# Fitting a minibinder to a sulfur carrier protein

A phenylalanine sits on a strand of our target, the molybdopterin synthase sulfur carrier subunit from Dacini. Its ring belongs to a site that combines hydrophobic strands, a charged helix and several loop residues.

Target sequence: MSCVAEDNLVEVKVLFFAKAREISGLSSTTFITEQHIHVSKLLNQICQKFAVDSIRDSCVIAINECYCDNLVNLQEGDEVAIIPAISGG

Starting minibinder, 92 residues: HHQHRRQQLKEDLEEIREYINRILEKNGLEEAKKELNSIFDRVIEGGKVSLEEVEEFRKNLKEEMKKKGIKNKKLAELLFLIVVIAVIELQQ

This is the structural model for those sequences.
């Protein structure tokens, strides 16, 4: 059956590096999202919430210090790192 | 080409270096850590690093991981990508 949204929510820690930190004004924050989520959707949600859309297409996302490009099963307290290209230019 | 842009570059590179070093330390990858820091030292001081050198870092990292039984096969690719975007794309 369709999901129960509250049962599928987890809180993760988001780390913003370089340009992402500058634009968001945050080195880290917490973020509540779906437990079972595609990495691209997660990145879009984070970029939209923290106004960092400008670096979306030029960043690496790491979940618990692993490279992920597929569906992930997030756990409470998982670490999501947003690492954009430095020069941006 | 201004001094404040170079200062910001150094800060961004140090931030990313610290993140990578934490990962390497957690995995006991001391040889990779030395090589990474040599690369970042050179770039922060205004030197150049070729893509070939970053590919060599990735290869040496994979060899050290294999010797130490580390099964996280995506780790080398993550660090390679981070170093490429941090140092190679900066150089254009």

Every structure and binding effect here is a computational prediction, not a measurement. Each mutant is built on the baseline, the best binder so far, and mutations carry forward only when they improve on it.

## I39L

Problem: I39L is predicted to impair recognition of the target. True?

Solution: True, predicted recognition suffers. Neither side chain at this helix 2 position touches the target consistently, so contacts don't explain the loss.

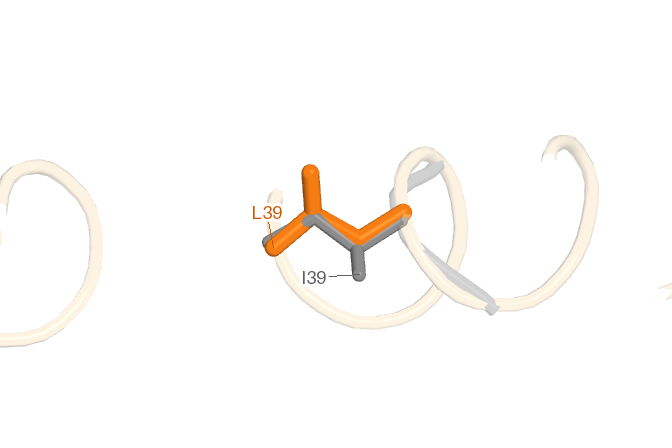
I39L, with the old binder laid onto the new pose: old side chain gray, new orange, and no target residue (blue in other close-ups) near enough to draw. Dashes in these pictures mark polar contacts in a single prediction; the discussion ignores those that don't recur across predictions.

## E15R and K26F

Problem: Is this mutant a poorer predicted binder than the baseline?

Solution: Yes, it is predicted to be poorer. On helix 1, Glu15 gives up its salt bridge to target Arg21, and Lys26 its bridge to target Glu65. In a shifted pose, Arg15 still meets target Phe17 and hydrogen-bonds to the backbone of target Ser27, while Phe26 leans on Glu65. These contacts apparently cannot replace two charge pairs.

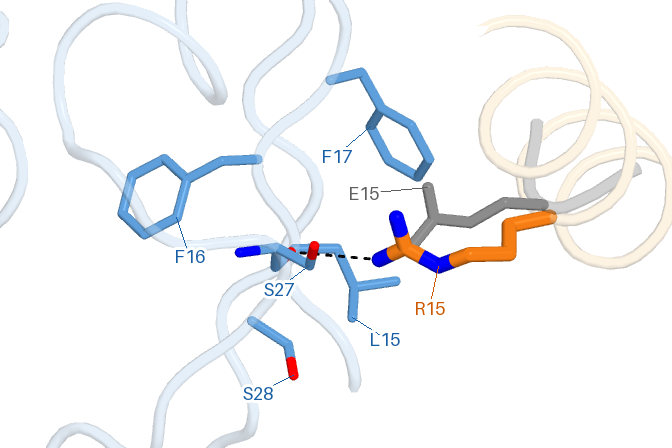
E15R near target Phe17 and Ser27, with the old binder laid onto the new pose.

## E15I

Problem: Would E15I hurt the binder's modelled grip?

Solution: Yes, modelled binding weakens sharply, leaving no reliable pose. Isoleucine might still pack against target Phe17, but it cannot pair with target Arg21, which suggests that the charge matters.

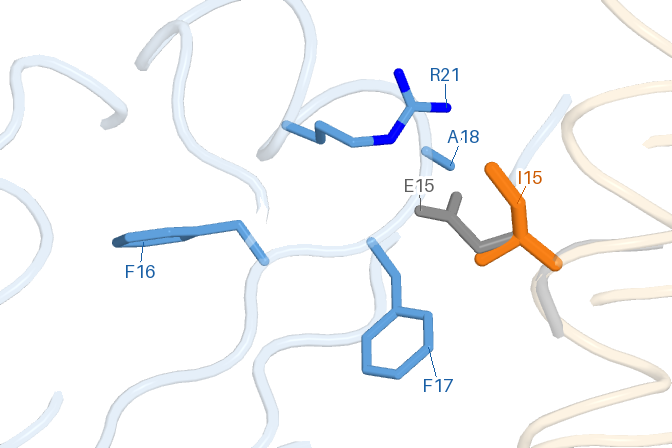
E15I laid onto the earlier pose, near target Phe17 and Arg21.

## L13F, Y19F and L81M

Problem: Is this trio predicted to strengthen or weaken binding?

Solution: It is predicted to weaken it greatly, and the docking becomes uncertain. In the baseline, Leu13 meets target Ile86, Tyr19 covers target Phe17, Ala81 and Ile83, and Leu81 on helix 4 grazes target Val60. Added bulk or the missing hydroxyl could be responsible, but no mutation is isolated.

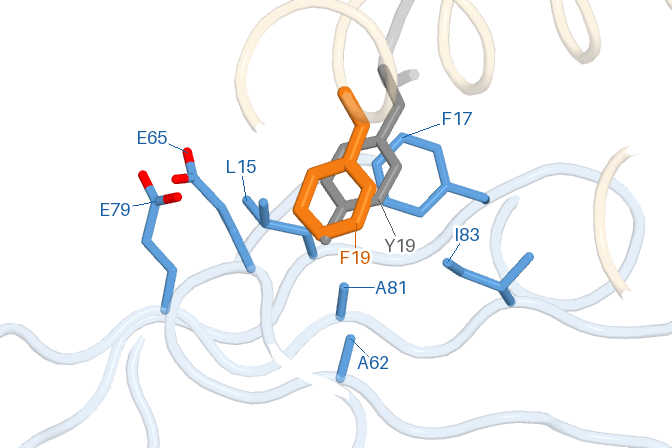
Y19F among target Phe17, Glu79, Ala81 and Ile83.

## D12Y, N27R and L78I

Problem: What is the net computed effect of these mutations on binding?

Solution: A computed loss, with no trustworthy pose. On helix 1, Asp12 surrenders a salt bridge to target Arg21, while Asn27 has no regular partner to lose. On helix 4, Leu78 normally rests against target Ala62, Glu65, Cys66 and Tyr67, where isoleucine's earlier branching may fit poorly.

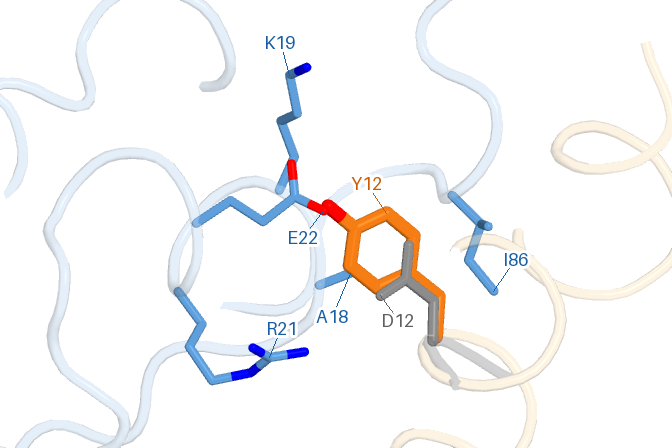
D12Y laid onto the earlier pose, near target Ala18, Arg21 and Glu22.

## K26F

Problem: K26F alone is expected to impair recognition. True?

Solution: True, and the expected loss is large, with no convincing pose. Removing the salt bridge to target Glu65 is the likely cause. The same mutation does less harm alongside E15R, a reminder that effects need not add up.

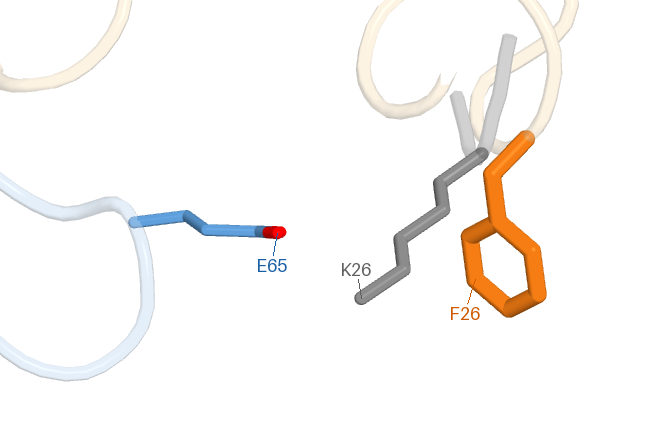
K26F laid onto the earlier pose, beside target Glu65.

## D12Y, N27R and E89A

Problem: Is this mutant predicted to bind more poorly than the baseline?

Solution: No, it is a better predicted binder and becomes the baseline. Asp12 pairs with target Arg21 but sits near the like-charged target Glu22. Tyr12 instead hydrogen-bonds to Glu22, keeps touching target Ala18 and reaches target Ile86. Arg27 adds a salt bridge to target Glu65. On helix 4, Ala89 swaps a faint contact with target Ala85 for one with Ile86, and binder Lys74 leaves target Tyr67.

The earlier D12Y and N27R mutant fares worse, so L78I may hurt, E89A may help, or both.

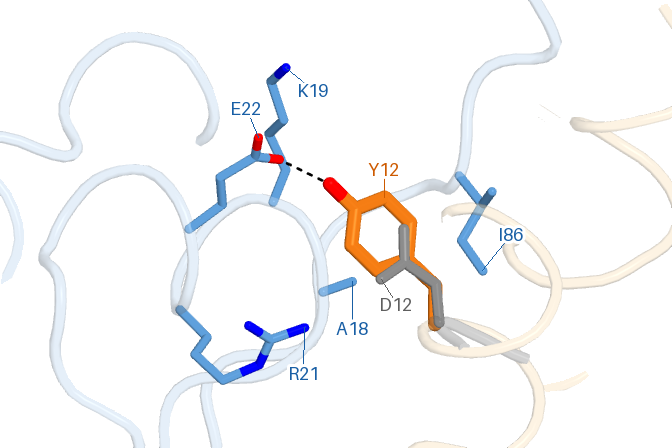
D12Y among target Ala18, Arg21, Glu22 and Ile86.

## L78V and L81K

Problem: Would this pair loosen the predicted grip?

Solution: Yes, predicted binding falls steeply and no clear pose emerges. Both helix 4 leucines lie against target Tyr67. Shortening one and charging the other probably spoils that hydrophobic packing.

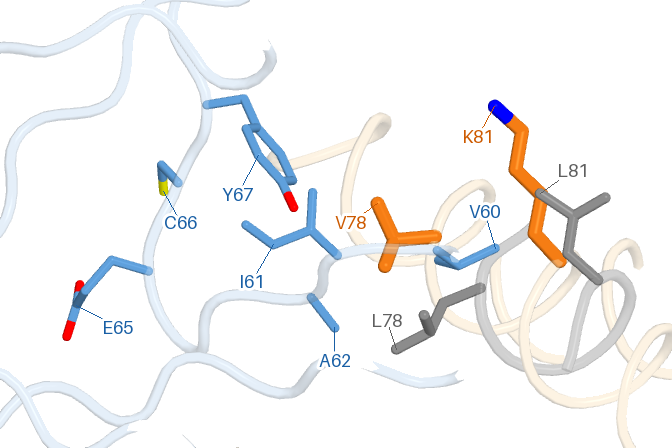
L78V and L81K near target Val60, Ala62 and Tyr67.

## K26R and I88K

Problem: Do these mutations strengthen or weaken modelled binding?

Solution: Modelled binding strengthens, and both join the baseline. Arg26 preserves the bridge to target Glu65, while Lys88 brushes target Ile86 from a helix 4 position that had no steady contact.

The gain may come from adjustments nearby. Binder Lys74 forms a backbone hydrogen bond with target Tyr67, binder Glu77 settles against that tyrosine, and binder Ile85 trades target Val60 for Ile86. Meanwhile, binder Arg27 loses its bridge and Leu78 parts from target Cys66.

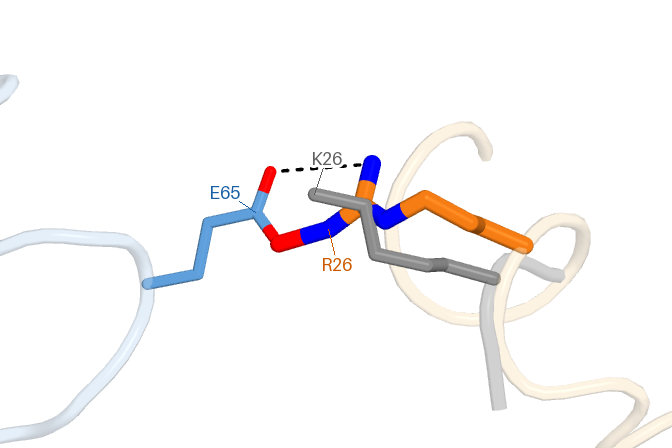
K26R beside target Glu65.

## Q8R, L78F and A89V

Problem: What net change in binding is predicted here?

Solution: A large predicted loss, without a dependable pose. All three baseline residues have partners: Gln8 hydrogen-bonds to target Glu22, Leu78 fits against target Ala62, Glu65 and Tyr67, and Ala89 touches target Ile86 while bonding backbone to backbone with target Gly88. Larger side chains may crowd any of these spots.

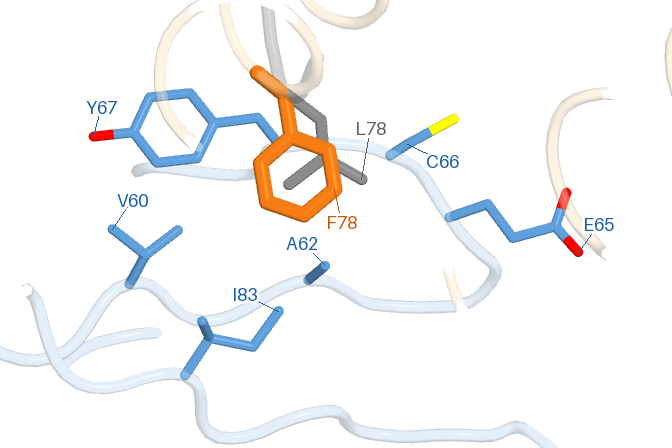
L78F among target Ala62, Glu65 and Tyr67.

## Q8I and I23Y

Problem: This pair impairs computed recognition. True?

Solution: True, computed recognition is far worse, and the binder's placement is unclear. On helix 1, Ile8 cannot make glutamine's hydrogen bond to target Glu22, and tyrosine may be too bulky where Ile23 meets target Glu65. Either could be responsible.

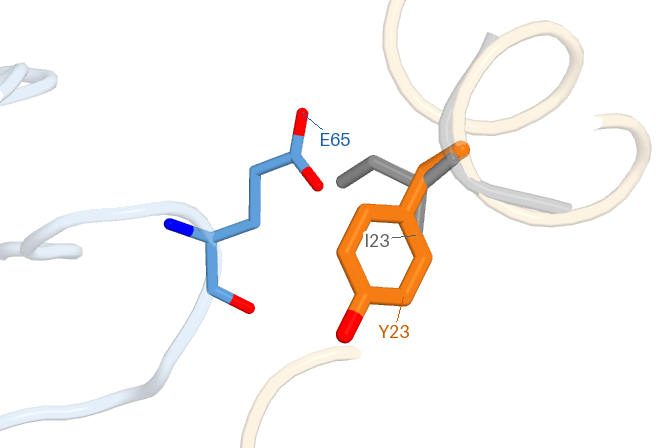
I23Y laid onto the earlier pose, beside target Glu65.

## L9R

Problem: Is L9R expected to be a poorer binder than the baseline?

Solution: No, it is expected to bind better, and it carries forward. Leu9 on helix 1 rests on target Ser87, whereas Arg9 lies against target Ile86 and can hydrogen-bond to the Ser87 backbone. A long stem with a polar tip plausibly suits this tail, which offers both hydrophobic surface and backbone carbonyls.

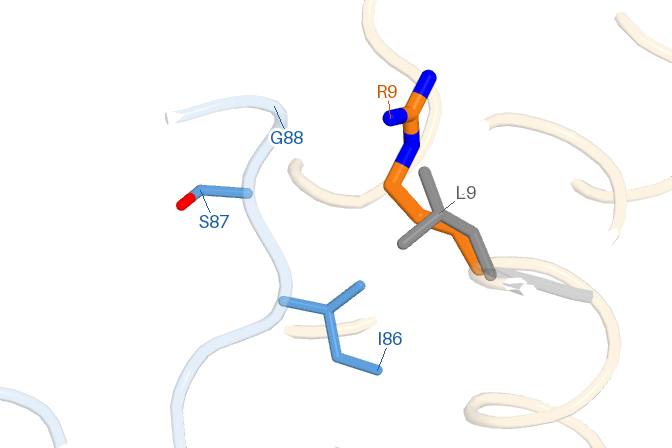
L9R beside target Ile86, Ser87 and Gly88.

## E77R and A86Y

Problem: Would these mutations hurt the modelled hold on the target?

Solution: No, the modelled hold improves, and both are kept. On helix 4, Arg77 maintains the contact with target Tyr67, and binder Tyr86 reaches target Ile86, which alanine does not. Binder Arg22 gains salt bridges to target Glu65 and Glu79, although Leu13 leaves target Ile86 and Tyr19 leaves target Ile83. New packing and charge pairing may both contribute.

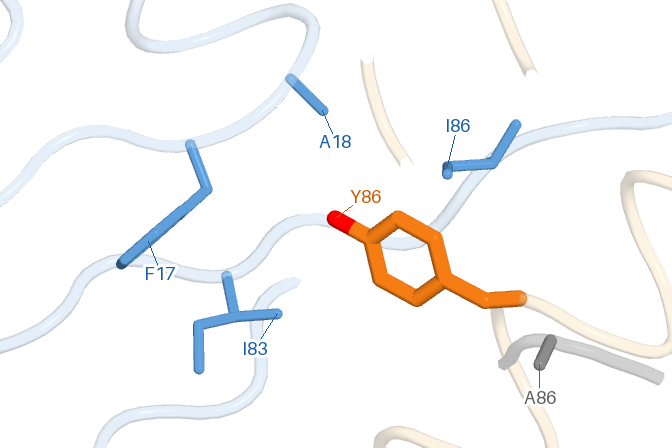
A86Y near target Phe17, Ile83 and Ile86.

## A32S and I70F

Problem: Is this pair predicted to strengthen or weaken binding?

Solution: Neither; predicted binding stays about the same, so the baseline stands. Position 32 on helix 2 and position 70 in a loop make no lasting target contact before or after. Binder Arg22 loses its bridge to target Glu65 without evident cost.

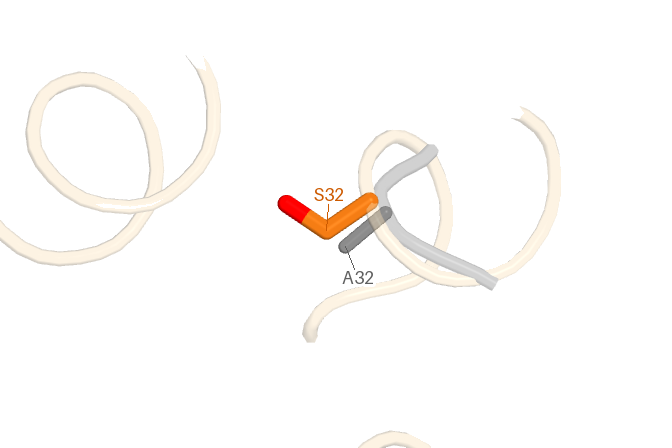
A32S, with no target residue close enough to draw.

## E15D and Q92K

Problem: What is this pair's net effect on computed binding?

Solution: Essentially no computed effect, and neither is kept. Asp15 loses glutamate's contacts with target Phe17 and the Ala18 backbone but retains the bridge to target Arg21, consistent with charge being the main need here. At the binder's end, Lys92 makes fuller contact with target Gly88.

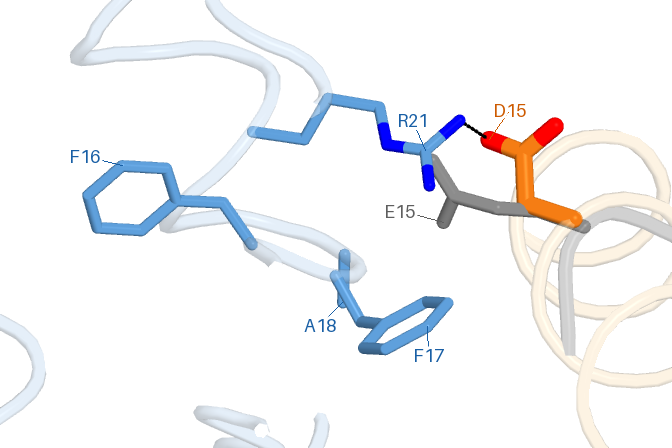
E15D near target Phe17, Ala18 and Arg21.

## E35L and V43K

Problem: These mutations are predicted to impair recognition. True?

Solution: True, the predicted damage is severe. Two helix 2 positions with no steady contact now meet the target: Leu35 against target Ile83, and Lys43 skimming target Ala85 and Ile86. The pose shifts, and despite some new packing, helix 1 loses its links from Arg9 to target Ser87 and from Ile16 to target Phe17, plus Glu15's packing against target Arg21. The new contacts seem to displace a better arrangement.

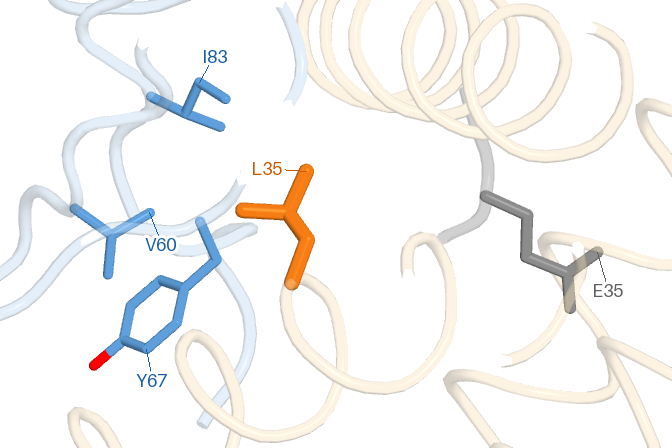
E35L near target Val60, Tyr67 and Ile83, with the old binder laid onto the new pose.

## What this target wants

The best design carries L9R, D12Y, K26R, N27R, E77R, A86Y, I88K and E89A. It is predicted to bind far better than the starting binder, with a confidently modelled interface.

Final sequence: HHQHRRQQRKEYLEEIREYINRILERRGLEEAKKELNSIFDRVIEGGKVSLEEVEEFRKNLKEEMKKKGIKNKKLARLLFLIVVIYVKALQQ

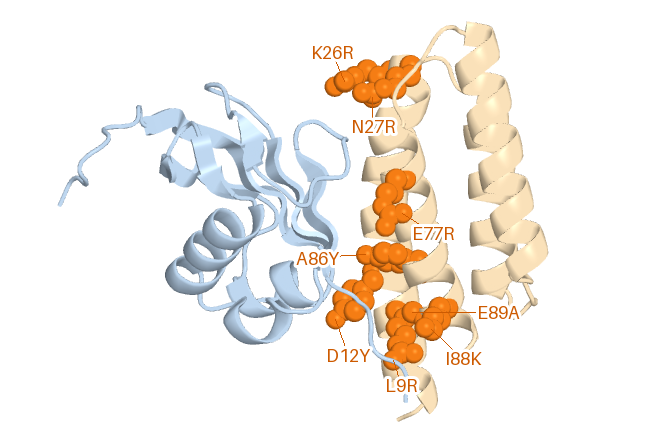
The final complex, target pale blue and binder pale orange, with side chains that differ from the start as orange spheres.

The predictions favor an interface carried by binder helices 1 and 4. Helix 1 matches the target's polar groups: an acid at 15 for target Arg21, Gln8 and Tyr12 as hydrogen-bond partners for target Glu22, and positive side chains at 22, 26 and 27 around target Glu65. Between them, binder Ile16 and Tyr19 cover target Phe17.

On helix 4, the predictions favor keeping leucines at 78 and 81 against target Tyr67, with Lys74 and Arg77 alongside. Binder Ile85, Tyr86 and a small Ala89 join Arg9 and Tyr12 around target Ile86.

They disfavor hydrophobic replacements for the salt bridges at 15 and 26. Reshaping Leu78 and drawing helix 2 into the interface also look costly, though that evidence comes only from combined mutations.